# Fitting a helical minibinder to flavodoxin

This site on flavodoxin posed a problem of mixed chemistry. A binder had to cover exposed aromatic and aliphatic side chains on a helix and a neighbouring loop, while also accommodating the backbone groups and charged residues around them. All structures and outcomes here were computed, and no binding measurement supports them.

Target sequence: MSNKPIDLKKLVIYYSFEGNTRFIAEAIARSIDADILELKPKQEIASKGFMKYVWGGSQVVMKKRPELCPLDVDPLDYDVIFIGSPVWAWTFAPPLNTFFDAVKITKKKVALFSCNGGQNGKTFDNMEAVLQSNEVIGKIEFLDPLKKNKEKNAEKAEEWAKTIVNNL

Starting binder, 63 residues in three helices: MKKLSKKEQQAVVQLFKNLTKKYGKDSEQGEIAKNLLKLTIKMFKATGIDSKELQEIRRKYLN

## Step 1: F16M+Y23Q

In the binder's first helix, F16 lay against target V54 and Y23 against target V61. With both replaced, predicted binding was far weaker than for the starting design, and the pair was dropped.

No reliable placement emerged, so there were no new contacts to inspect. Flexible side chains may have covered the two valines less well than rings did, though neither replacement was tested alone.

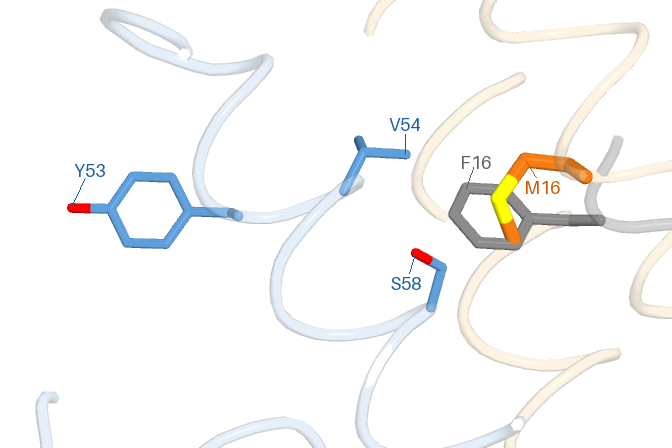
F16M beside target Y53, V54 and S58, with the old side chain gray, the new one orange and target residues blue. Each close-up shows one of several predicted models, with close polar atoms joined by dashes; the description keeps to bonds found in a majority of the models.

## Step 2: E28L+K60R

Binder E28, in the second helix, hydrogen-bonded to target N126, while K60, in the third, only grazed target G117 and Q119. This variant ranked far worse than the start and was discarded.

Its binding mode was uncertain. A leucine side chain cannot hydrogen-bond, which offers one explanation, but the arginine could also have contributed.

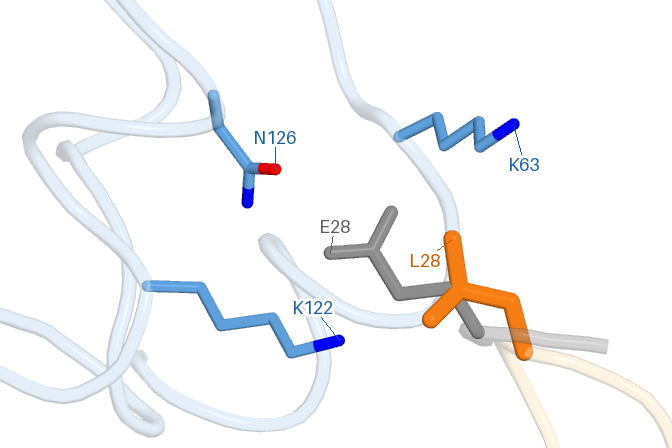
E28L with target K63, K122 and N126.

## Step 3: L36I+R59Y

L36, in the binder's second helix, touched target Y53, G57, A89 and W90, and its backbone hydrogen-bonded to Y53. Binder R59, in the third helix, formed a salt bridge with target D144 near the like-charged K147. The predicted effect was strongly negative, so the starting design stayed.

The complex could not be modelled with confidence. Branching close to the backbone may have suited position 36 poorly, and tyrosine removed the charge needed for the salt bridge.

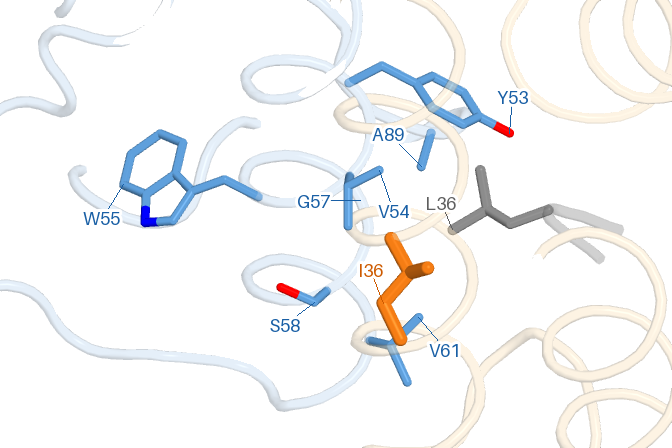
L36I, overlaid on the earlier design's pose, among target Y53, V54, G57 and A89.

## Step 4: S51D+Y61H

Both positions lay in the binder's third helix. S51 had no lasting target contact, while Y61 rested on target W90 and shared a backbone hydrogen bond with target A89. The pair was superior by the score and became the best design so far.

H61 kept both interactions, and D51 found no steady partner. The contacts therefore did not explain the gain.

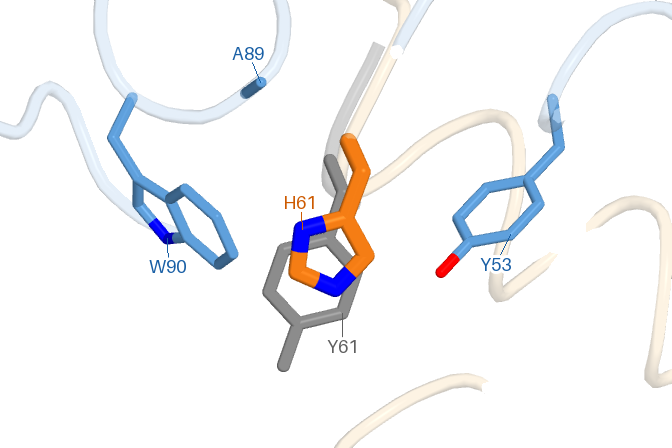
Y61H near target Y53, A89 and W90.

## Step 5: Q29W+H61W

Binder Q29, in the second helix, hydrogen-bonded to the backbone of target V61 and leaned on V61 and K63. Binder H61 met target A89 and W90. With two tryptophans, predicted affinity was much lower than for the best design so far, and neither was kept.

No dependable pose resulted. The indoles may have been too bulky, or the glutamine's hydrogen bond may have been hard to spare.

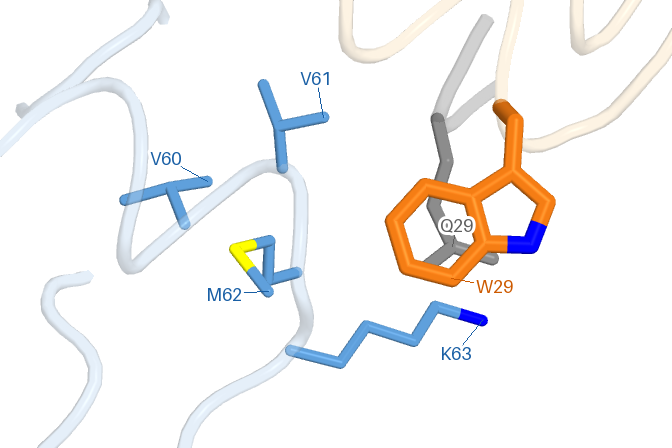
Q29W beside target V60, V61, M62 and K63.

## Step 6: R58F+L62F

R58, in the binder's third helix, made a salt bridge with target E18 and touched K52 and Y53. L62, in the binder's terminal loop, contacted target Y53, G56 and W88. Predicted binding was stronger, and both replacements were carried forward.

F58 settled against target F50 and Y53, while F62 kept the leucine's partners and added G57 and A89. Elsewhere, binder Q55 reached target G49, while binder V12 lost target F50 and binder L36 lost target Y53. Glycines leave a helix surface open to a flat ring, so the added aromatic packing plausibly outweighed the lost salt bridge.

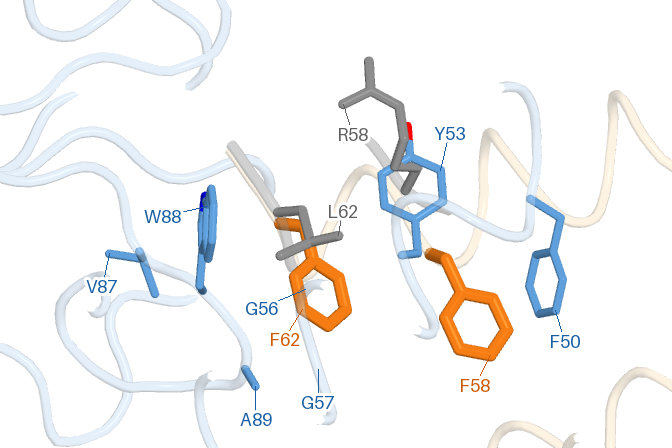
R58F+L62F with target F50, Y53, G56, G57, W88 and A89.

## Step 7: L19K+N63R

L19, in the binder's first helix, covered target S58, V61 and M62. The binder's last residue, N63, sat against target C115 and hydrogen-bonded to N20, D144 and the backbones of V87 and N116. The variant was far inferior by the score and was set aside.

It had no trustworthy pose. Lysine probably brought charge into a largely nonpolar patch, and arginine may have been too long for the terminal niche.

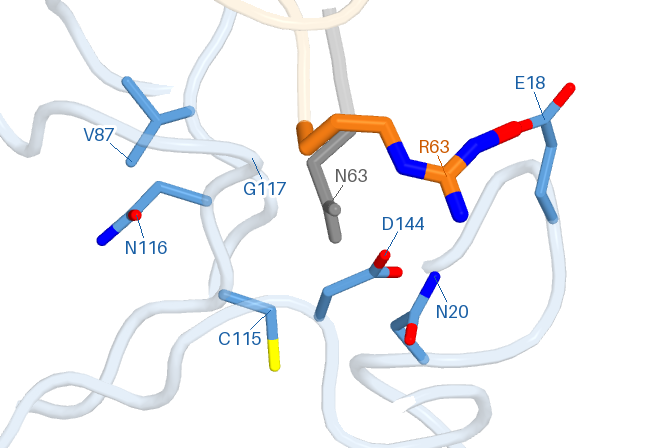
N63R among target N20, V87, C115, N116 and D144.

## Step 8: F58L+F62V

The binder's two new phenylalanines together covered target F50, Y53, G56, G57, W88 and A89. With smaller aliphatic residues there, the design ranked worse, so the rings stayed.

Neither L58 nor V62 held a steady contact, and binder Q55 and K60 lost target G49 and G117, respectively. Binder L36 and T40 regained hydrogen bonds to target Y53, apparently without compensating. Hydrophobicity without sufficient reach seemed inadequate here.

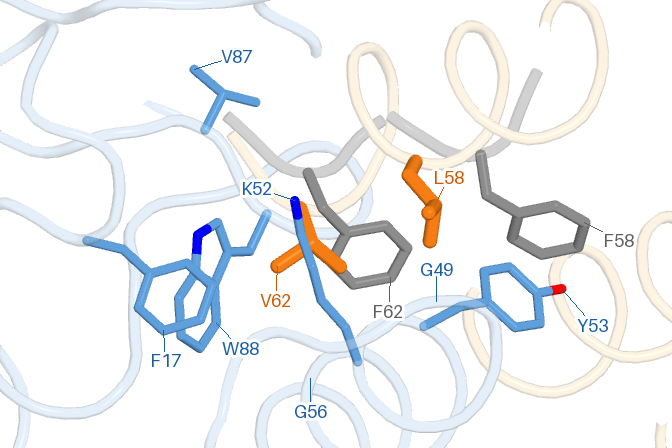
F58L+F62V near target K52, Y53, G56 and W88.

## Step 9: H61F

Binder H61 still lay on target W90, with its backbone bonded to target A89. This single replacement had a positive predicted effect and was adopted.

F61 preserved both interactions, and binder D51 gained a hydrogen bond to the backbone of target F50. A less polar ring may have suited the tryptophan, although the local contacts showed no difference.

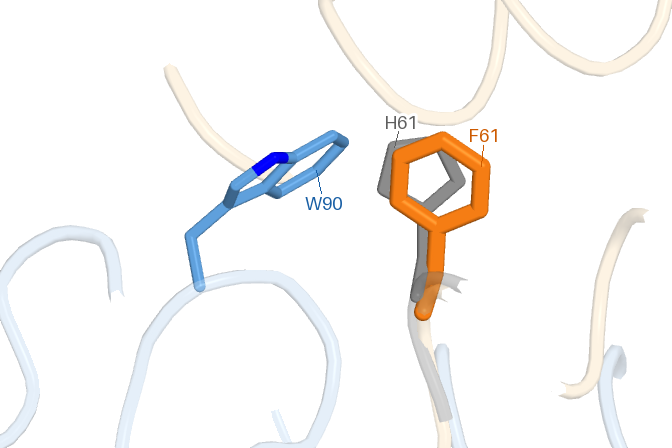
H61F beside target W90.

## Step 10: V12P

V12, in the binder's first helix, touched target M51 and V54. Predicted affinity was essentially unchanged with proline, and the best design so far kept its valine.

P12 contacted only V54. Proline usually strains a helix, but the model tolerated it here, and the M51 contact appeared to matter little.

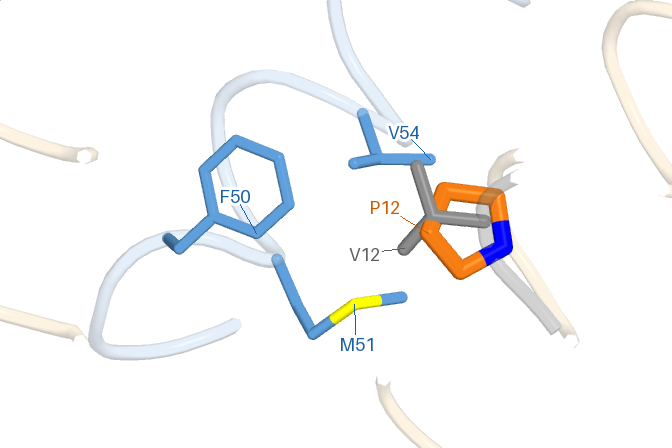
V12P with target F50, M51 and V54.

## Step 11: I49G+F61H

Binder I49, in the loop before the third helix, had no persistent target contact, and F61 engaged target A89 and W90. The combination ranked better and became the best design so far.

G49 also lacked a steady partner, and H61 made the same contacts as phenylalanine. Since histidine had been the poorer residue in step 9, the gain may have come from glycine easing the loop's turn, though glycine was never tested alone.

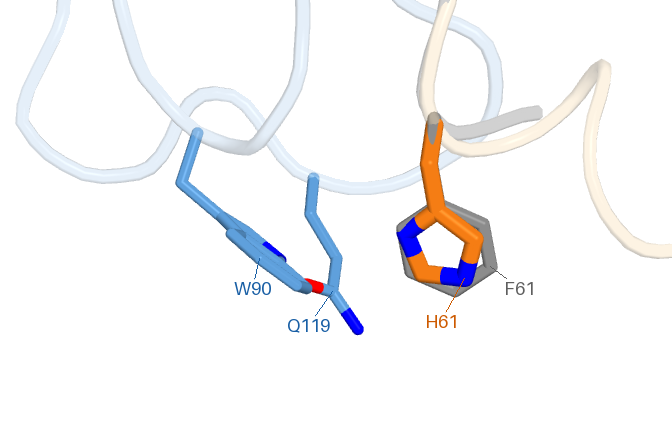
F61H near target W90 and Q119.

## Step 12: K60I+F62W

Binder K60 rested against target G117, and F62 filled the space by target Y53, G56, G57, W88 and A89. Predicted binding became much weaker, and the pair was rejected.

The binder shifted, leaving both new residues without steady contacts. Binder L4 and L15 picked up target M51 and S58, and binder E28 traded target N126 for a salt bridge with K63. Binder L19 lost target S58, and binder I32 lost target W90. Tryptophan may have exceeded the room at position 62, though I60 could share the blame.

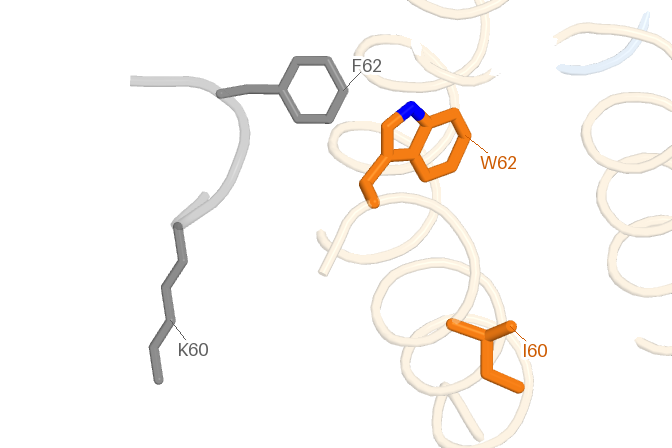
K60I+F62W with the old binder overlaid on the new pose and no target residue near enough to draw.

## Step 13: F16L+L54V

Binder F16 touched target V54, while binder L54, in the third helix, touched target F50. Shrinking both had a large negative predicted effect, so neither change was retained.

The new valine still reached F50, but L16 had no stable contact. Binder V12 gained target F50, and binder R59 lost target Y53. Together with step 1, this suggested that position 16 needed its ring, although both tests included a second replacement.

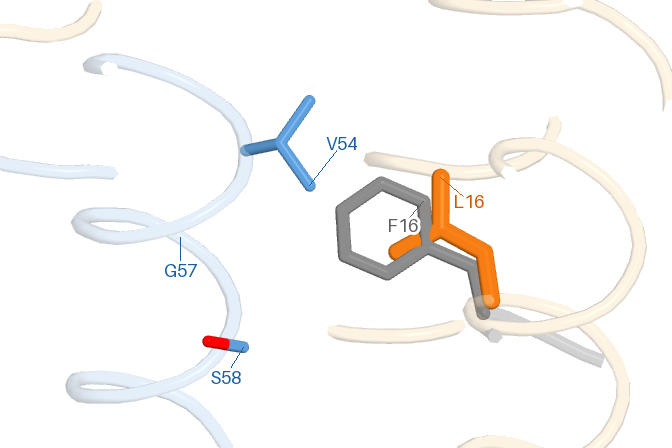
F16L beside target V54, G57 and S58.

## Step 14: A33G+N63Q

A33, in the binder's second helix, met target V61, and binder N63 engaged target N20, V87, C115 and N116. The variant ranked about level with the best design so far and was not adopted.

G33 only brushed V61. Q63 kept the hydrogen bonds to N20 and V87, lost the one to N116, and added contacts with target P86 and G117. A longer neutral amide seemed acceptable, or small gains and losses cancelled.

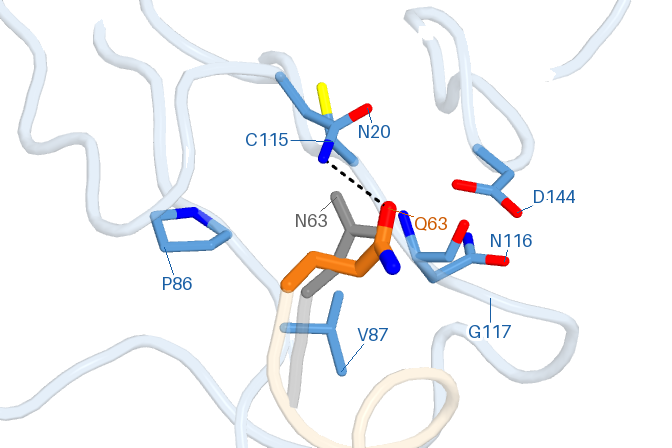
N63Q among target N20, P86, V87, C115, N116 and G117.

## Step 15: Q29I+N35I

In the binder's second helix, Q29 bonded to the backbone of target V61, and N35 lay against target W90. Predicted affinity was far lower with two isoleucines, and both were dropped.

No convincing complex was obtained. As in step 5, a side chain that satisfied a target backbone group had been removed, a plausible but unisolated cause.

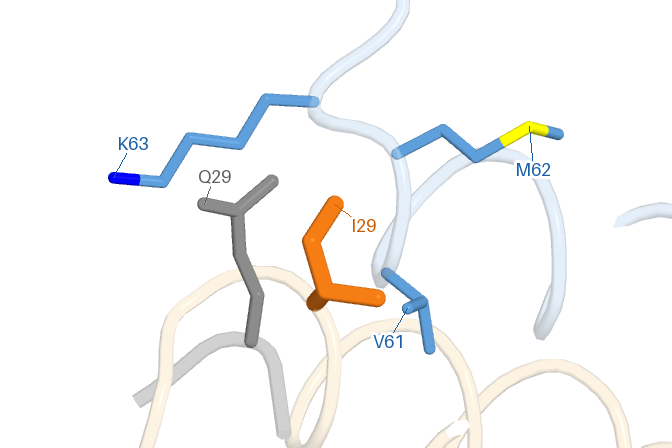
Q29I, overlaid on the earlier design's pose, with target V61, M62 and K63.

## Step 16: L19I

Binder L19 spanned target S58, V61 and M62. Its isomer proved far inferior by the score, so leucine remained.

There was no reliable pose to examine. Isoleucine preserves size and hydrophobicity, so the result pointed to shape: leucine's more distant branch probably fitted this patch better.

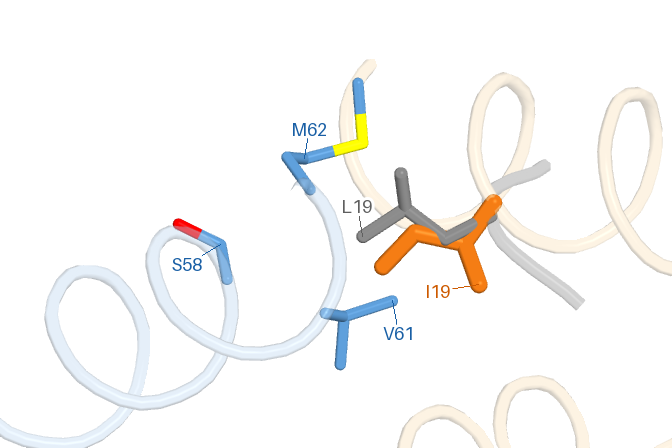
L19I beside target S58, V61 and M62.

## What this target wants

The best design overall came from step 11. It carried I49G+S51D+R58F+Y61H+L62F and ranked far better than the start, with a confidently predicted interface.

Final sequence: MKKLSKKEQQAVVQLFKNLTKKYGKDSEQGEIAKNLLKLTIKMFKATGGDDKELQEIFRKHFN

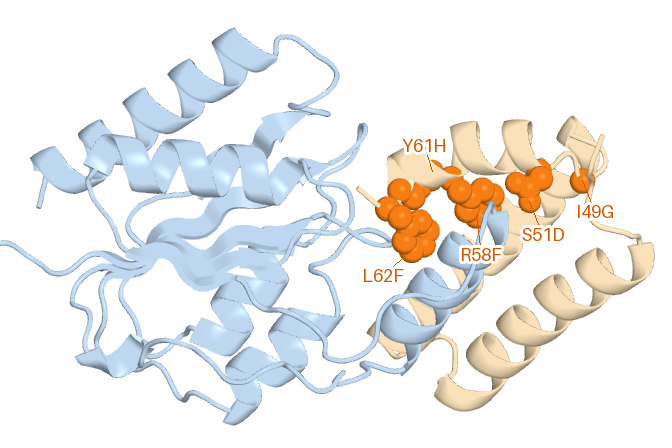
The final complex, with the target pale blue, the binder pale orange and side chains that differ from the start as orange spheres.

The predictions favored phenylalanines at binder positions 58 and 62, covering target F50, Y53, the helix glycines and W88. They also favored keeping binder F16 and L19 against the target helix, Q29 bonded to its backbone, and E28 and L36 in place, although of these only L19 was tested alone. Binder position 61 accepted histidine or phenylalanine against target W90, and position 63 accepted either neutral amide. Binder G49 and D51 accompanied gains for less certain reasons.

The predictions argued against shrinking the phenylalanines at the interface, and against variants that put tryptophan at binder positions 29, 61 or 62, charge at 19 or 63, or isoleucine at 19, 29 or 36. Nonpolar surface appeared to help when its shape fitted and the hydrogen bonds to the target's backbone were preserved.